A tryptophan sits just ahead of the two active-site cysteines of this thioredoxin, from a bacterium of the Terrabacteria group, and offers a broad aromatic surface to a binder, here a nanobody of 119 residues. Everything said about structures and binding comes from computed models, not from measurement.

Target sequence: MIKYLKNEEDFLDLTAKGCVLVDFFAEWCGPCKIMGEILETVDADILKVNTDEFPNLAQKFGVMSIPTLILFKDGSETNKMIGLQSKEEILNFINK

Starting nanobody: QVQLQESGGGLVQSGGSLRLSCAASRNIDSFIYIGWYRQAPGNQRELVASIVDRTNTKYVDSVKGRFTISRDIAENTVYLQMNSLNPEDTAVYYCKGAALEGGRFAIYWGKGTQVTVSS

Here is the predicted structure of the unmutated complex.
């Protein structure tokens, strides 16, 4: 299920439980659009964060390029994937 | 390692004008995205104006008709012309650029320049 972050305050609640894949993107970013299409085929809880709307949140997690995926497990950041990734790479990232 | 440096901020009276500059240390054409953001005390940083693909400009509603974003390739600089300033425009103004690097956009921020508008 894909959700878009609407308010910065909601981030903690939306990432607090289970596995949540967070996708940092921008509307003008071509590689981000390709990633978004791939993520529609991934069976996972996905939270999309627009870095133009939420620059402070992006800075908080050290997002210095887009697209960036961060996997949260029970509210804890695990690791990052930088740049465009294949579906297989994303599935391996989620299942480790 | 500063890729973007802002200047031109200062104190100005309500109704006045300022021009902010964002000087790039690399070819400004390498930035597919350049944006101006601002952050007032106690607030989140917000987008003010941007240029995508050298020509596609966007403005937030509160600055439309008053602010103009532009670029000068020869000077390697992006400008924000701010007219008809009011105290609500008081903030630190930041320049953001994004350059395509190997399948991703690398994001660069300047350190900011203070704009203070007195009543």
């Amino acid at each position: 299920m894909i959700k878009y972050l609407k308010n910065e305050e909601d981030f903690l609640d939306l990432t607090a439980k289970g596995c949540v894949l967070v996708d940092f993107f921008a509307e003008w970013c071509g590689p981000c659009k390709i990633m978004g299409e791939i993520l529609e085929t991934v069976d996972a809880d996905i939270l999309k964060v627009n870095t133009d709307e939420f620059p402070n949140l992006a800075q908080k997690f050290g997002v210095m390029s887009i697209p960036t995926l961060i996997l949260f497990k029970d509210g804890s950041e695990t690791n990052k994937m930088i740049g465009l990734q294949s579906k297989e790479e994303i599935l391996n990232f989620i299942n480790k | 390692q500063v890729q973007l440096q802002e200047s031109g901020g200062g104190l100005v009276q309500s109704g006045g004008s300022l021009r902010l500059s964002c000087a790039a240390s690399r070819n400004i054409d390498s930035f597919i995205y350049i944006g101006w953001y601002r952050q007032a005390p106690g607030n989140q940083r917000e987008l003010v104006a941007s240029i995508v693909d050298r020509t596609n400009t966007k403005y937030v509603d509160s600055v439309k008709g008053r602010f103009t974003i532009s670029r000068d390739i020869a000077e390697n600089t992006v400008y924000l012309q701010m007219n008809s300033l009011n105290p609500e425009d008081t903030a630190v103004y930041y320049c953001k650029g994004a350059a395509l690097e190997g399948g991703r956009f690398a994001i660069y921020w300047g350190k900011g320049t203070q704009v203070t508008v007195s009543s």

Numbering is sequential along each chain, not by an antibody scheme. The tryptophan is the target's W28, and the starting binder surrounds it with Y33 from CDR1, V52 from CDR2, and A98 and F105 from CDR3. CDR3 also runs along the target's M64 to I66 loop, while its K96 forms a salt bridge with target D52. Framework residues reach the target's E8, D52, P55 and N56. This design is the first baseline, and each variant is made from, and compared with, the best design so far.

The first variant combines Y33I, R104P and F105M, and is predicted to diminish binding severely. In the baseline, Y33 lies against target W28, R104 against S65, and F105 against W28, C29 and P31. The variant has no reliable docked arrangement, so its contacts cannot be read. Two aromatic rings go and a proline constrains CDR3, but the blame cannot be divided.

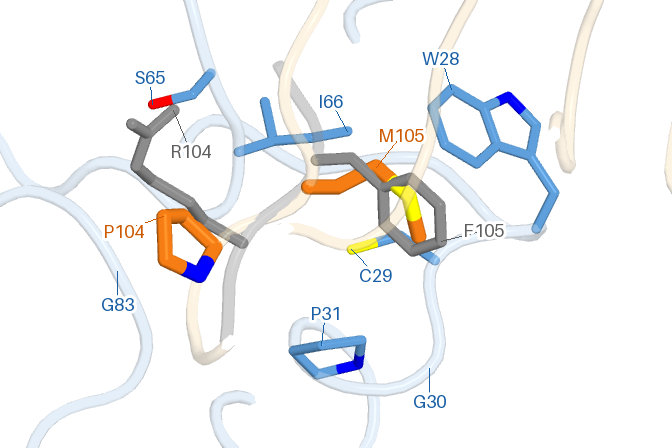
F105M and R104P near target W28, P31 and S65, with old side chains gray, new ones orange and target residues blue. The close-ups each come from a single predicted structure, whose polar contacts are dashed; only those that persist from model to model count as bonds in the text.

F105S alone gives a far poorer predicted binder. Besides covering the target's active-site loop, F105 makes a backbone hydrogen bond with target I66, and with serine the model no longer places the binder convincingly. A small polar side chain probably leaves too much of this nonpolar patch uncovered.

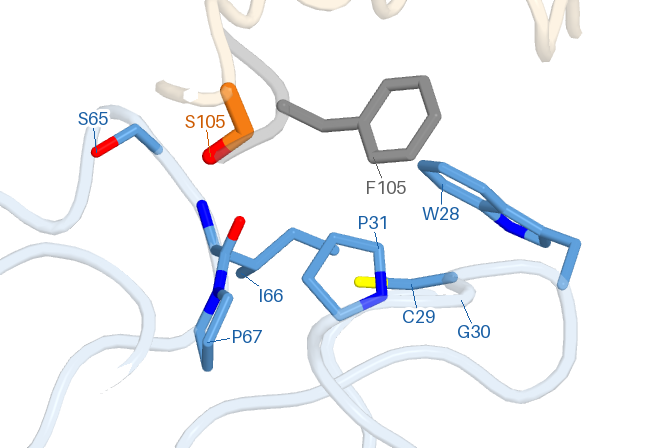
F105S, laid onto the earlier design's pose, beside target W28, C29, P31 and I66.

Together, the CDR3 swaps A106V and I107L are expected to enhance affinity. Position 106 only grazes target M64 and S65 with either residue. L107 keeps the backbone bond to M64 and the packing on M64 and I66, but leaves S65. Elsewhere, binder I32 meets W28 and R104 reaches I82 and G83, while framework R45 leaves P55. The loop may simply seat better, though neither swap can be credited alone. Both enter the baseline.

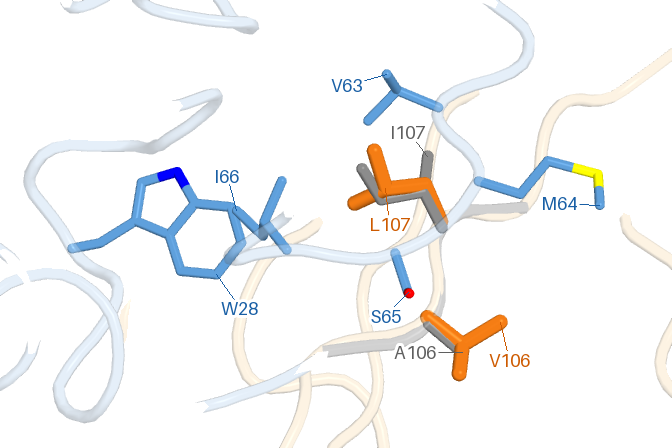
I107L and A106V along target M64, S65 and I66.

A variant carrying K96N, G103M and F105I is predicted to diminish binding sharply, and it yields no trustworthy complex. It removes the charge that paired with target D52, adds bulk where glycine just brushed P31, and puts a β-branched side chain in place of the ring over the active site. Any of these could be responsible.

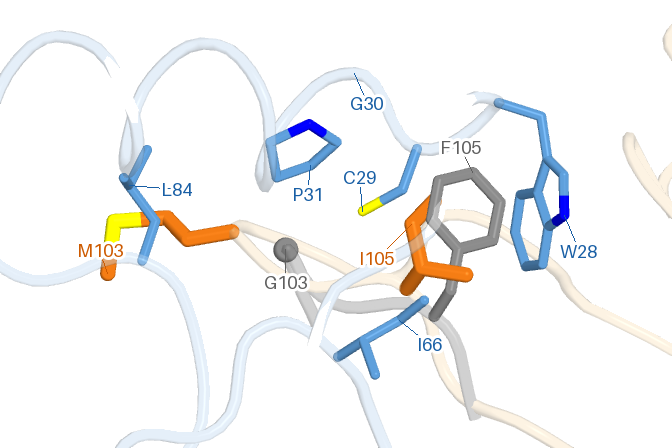
F105I and G103M near target W28, C29, P31 and L84.

G103D makes a better predicted binder. Where the CDR3 glycine hardly reached target P31, aspartate rests on G83 and forms a backbone-to-backbone hydrogen bond with L84, although binder I32 slips off W28. No salt bridge appears, so the benefit may come from a loop shape that presents its main chain to the target. D103 is carried forward.

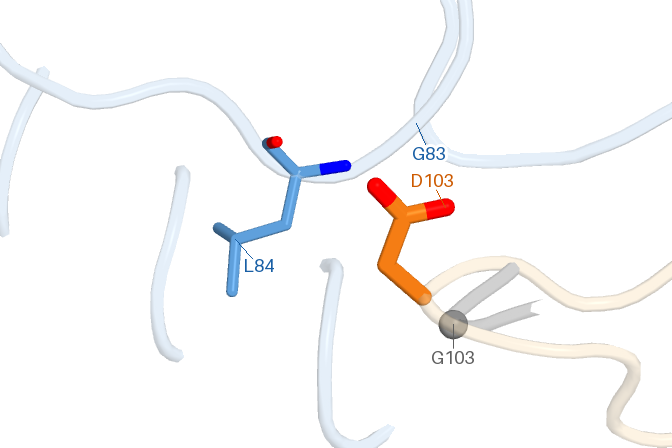
G103D beside target G83 and L84.

In CDR2, V52L is expected to reduce affinity. Leucine touches target W28 just as valine does, but binder D103 loses its hold on both G83 and L84. The longer side chain may nudge the binder out of position.

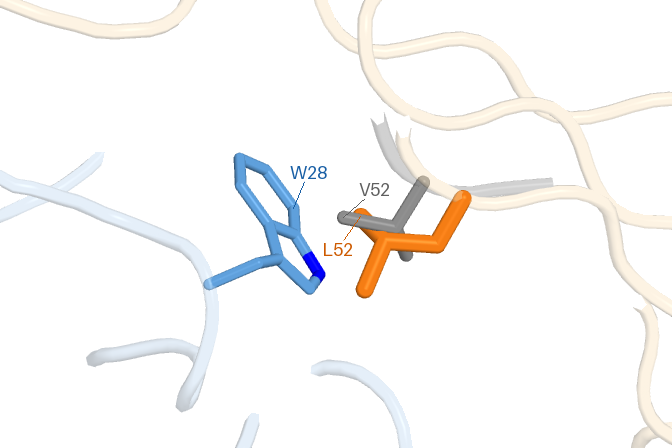
V52L against target W28.

Pairing F105M with the reversion V106A leaves predicted binding about level. Methionine reproduces the packing on target W28, C29 and P31 and the backbone bond to I66, while position 106 stays marginal. Binder L100 picks up P31, and L107 regains S65. A long nonpolar side chain can apparently stand in for the ring, at least in this pairing. The baseline is unchanged.

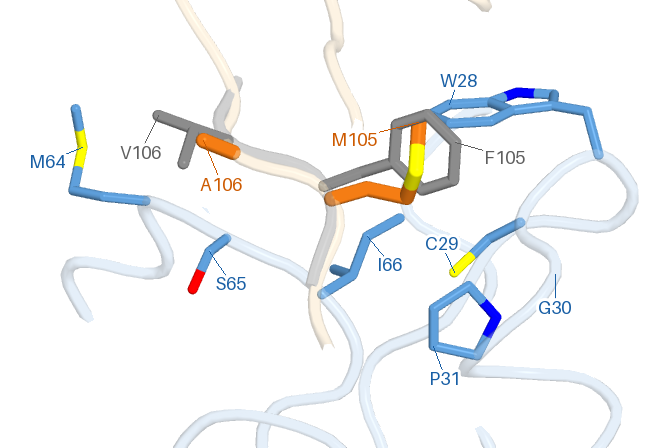
F105M and V106A near target W28, P31, M64 and I66.

With Y33V, the design becomes a much poorer predicted binder. The CDR1 tyrosine by now touches both W28 and D52 of the target, whereas valine reaches only W28. Binder I32 returns to the tryptophan, but two aliphatic side chains seem a weak substitute for one broad ring.

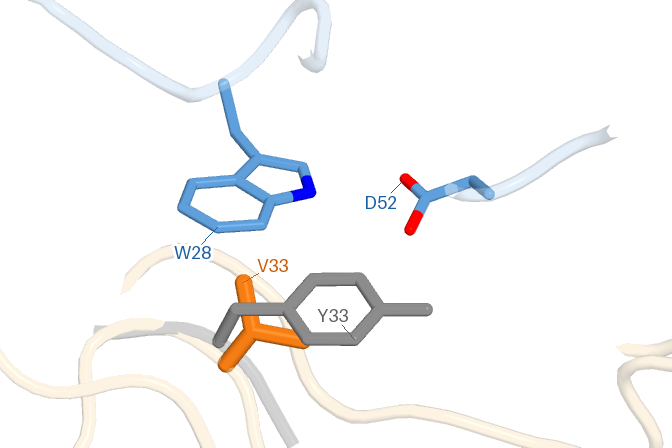
Y33V beside target W28 and D52.

Y33F is predicted to boost binding. Phenylalanine also gives up target D52 while staying on W28, which suggests that valine's problem is the missing ring and not the missing D52 contact. Why dropping the hydroxyl helps is not evident from the contacts. F33 joins the baseline.

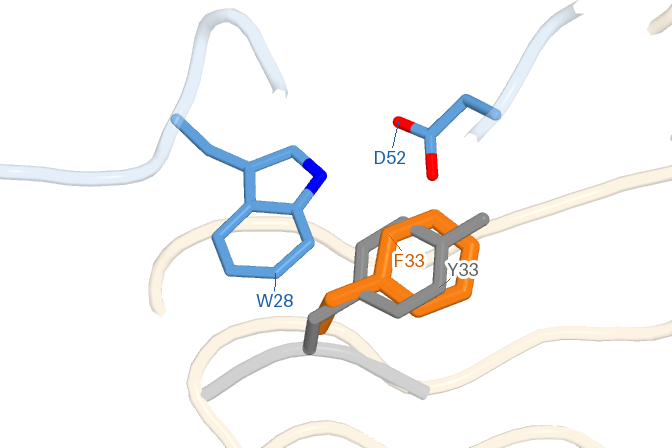
Y33F next to target W28 and D52.

Tried on this new baseline, V52L again gives a poorer predicted binder. Both residues lie against target W28, and this time binder D103 keeps its contacts, so their earlier loss cannot be the whole explanation. Valine may just fit the space better, but the contacts do not show it.

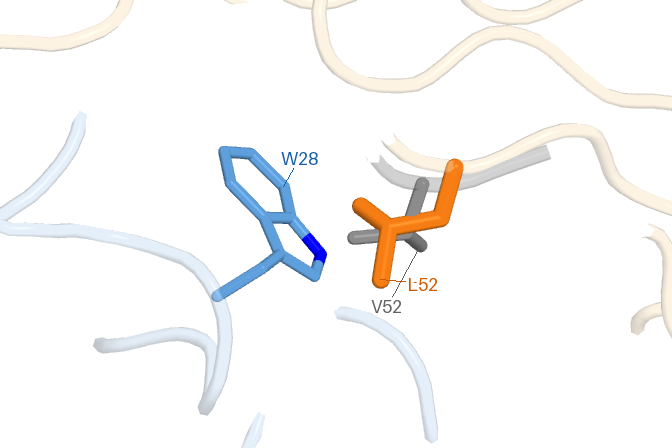
V52L and target W28.

F33Y with D103N is expected to reduce affinity. Tyrosine recovers the contact with target D52, and asparagine keeps the G83 and L84 interactions while adding a hydrogen bond to the L84 backbone. Framework Y37, however, loses its bond to the backbone of D52. Since tyrosine has already fared worse than phenylalanine at 33, the result says little about asparagine itself.

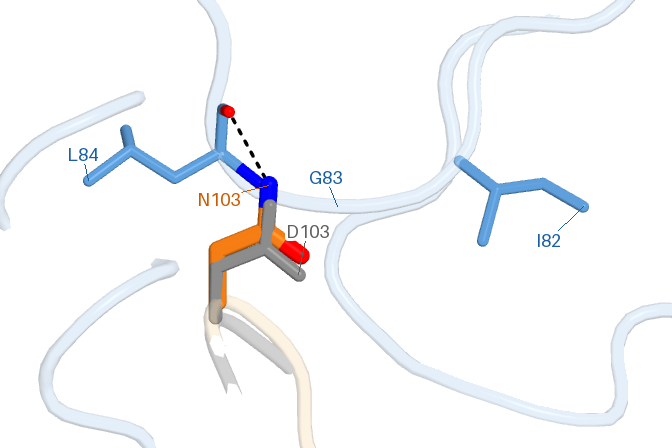
D103N alongside target I82, G83 and L84.

F105Y makes no real difference to predicted affinity. The ring covers target W28, C29 and P31 as before, the backbone bond to I66 holds, and binder I32 touches W28. The hydroxyl seems to be tolerated without finding a partner, and F105 stays.

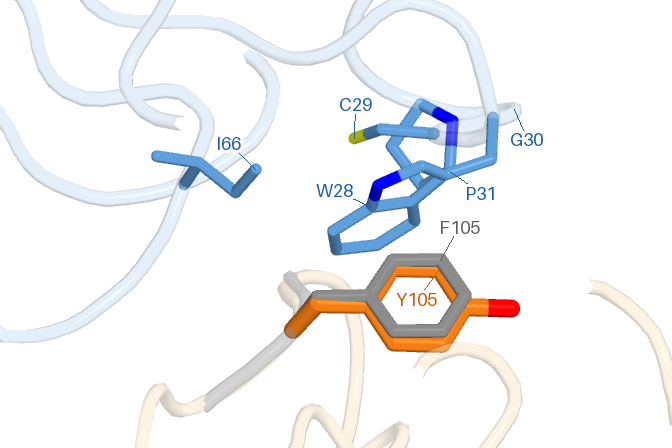
F105Y over target W28, C29, P31 and I66.

Combining F33V, K96Y and F105S produces a far poorer predicted binder. Valine still touches target W28, but Y96 trades the D52 salt bridge for glancing contacts. S105 keeps W28 and the backbone bond to I66 while losing C29 and P31. Binder V52 leaves W28 and R104 loses a hydrogen bond to S65, and new contacts from I32, L100 and L107 do not compensate. The result agrees with the single swaps to valine at 33 and serine at 105, so the cost of K96Y is unknown.

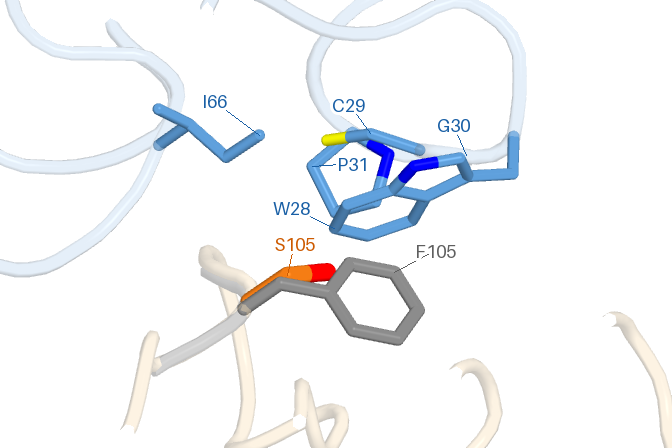
F105S facing target W28, C29, P31 and I66.

L107R is predicted to diminish binding greatly. Arginine keeps leucine's contacts with target M64 and adds a hydrogen bond to the V63 backbone, but it abandons I66, and binder Y37 loses its bond to D52. A charged group is probably ill suited to this largely nonpolar surface, even with a hydrogen bond to offset it.

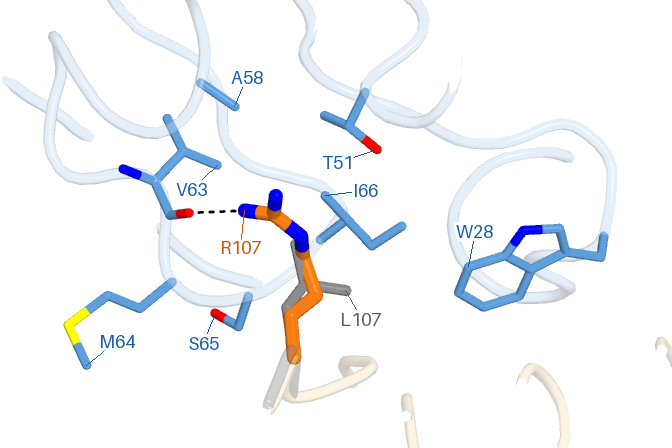
L107R among target V63, M64, S65 and I66.

The triple swap I32K, F33W and A99I is expected to enhance affinity. K32 lies on target W28, which isoleucine only skimmed, and W33 spans both W28 and D52. Position 99 in CDR3 has no consistent target contact before or after. Binder K58 gains a salt bridge with E27 and D103 settles against L84, while K96 loses its salt bridge with D52. Fuller coverage of the target's tryptophan is a plausible cause, though no swap is isolated. All three pass into the baseline.

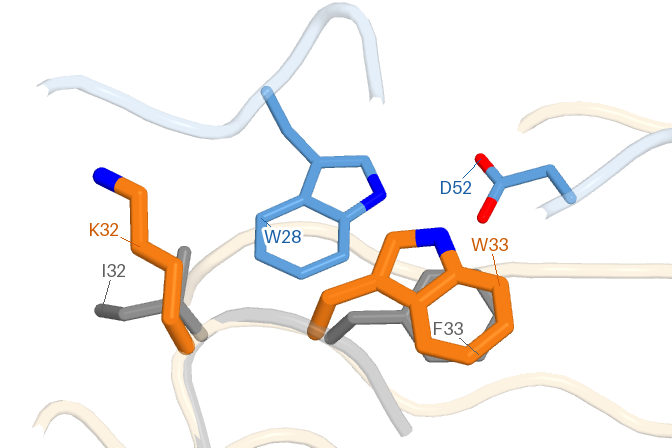
F33W and I32K next to target W28 and D52.

W33V with L107W makes a poorer predicted binder. Valine retains target W28 but not D52. W107 keeps the backbone bond to M64 and spreads beyond leucine's footprint onto T51, A58, V63 and S65, and binder V106 now meets S65. Yet three polar links disappear: binder Y37 to D52, K58 to E27, and the backbone bond from D103 to L84. Because valine at 33 is costly on its own, tryptophan at 107 cannot be judged separately.

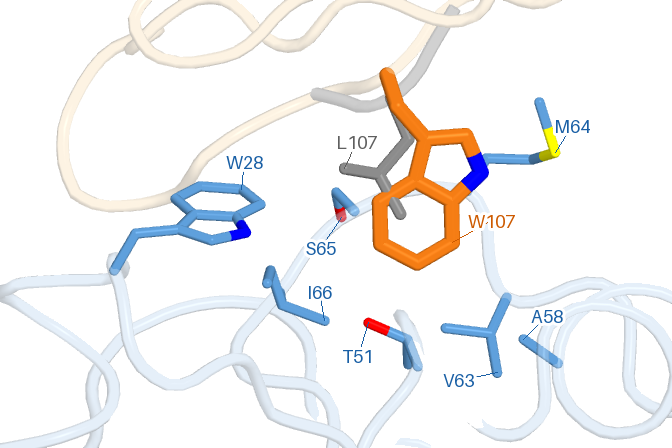
L107W among target T51, A58, V63, M64 and I66.

The best design is therefore the baseline carrying I32K, Y33W, A99I, G103D, A106V and I107L relative to the start. It is a far better predicted binder than the starting nanobody, and its interface is modelled with confidence.

Final nanobody: QVQLQESGGGLVQSGGSLRLSCAASRNIDSFKWIGWYRQAPGNQRELVASIVDRTNTKYVDSVKGRFTISRDIAENTVYLQMNSLNPEDTAVYYCKGAILEGDRFVLYWGKGTQVTVSS

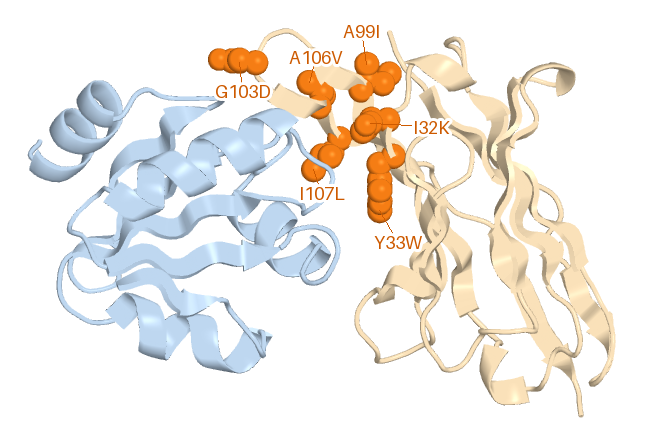
The whole final complex, with the target pale blue, the binder pale orange and side chains that differ from the start as orange spheres.

What the predictions favor, above all, is generous cover for target W28. Binder position 33 calls for an aromatic ring, either phenylalanine or, in the company of K32 and I99, tryptophan, while position 52 does better with compact valine than with leucine. Position 105 needs a large, mostly nonpolar side chain across target W28, C29 and P31. Phenylalanine and tyrosine both serve, as does methionine in one pairing.

The models also favor a CDR3 held by backbone hydrogen bonds, from binder 103 to target L84, 105 to I66 and 107 to M64, with aspartate at 103 and a nonpolar residue such as leucine at 107. Around this core, the best design keeps framework Y37 and W109 on target P55, Q44 bonded to E8, and K58 paired with E27. The changes to avoid are valine at 33, leucine at 52, serine at 105 and arginine at 107, where an added hydrogen bond does not make up for the predicted loss in fit.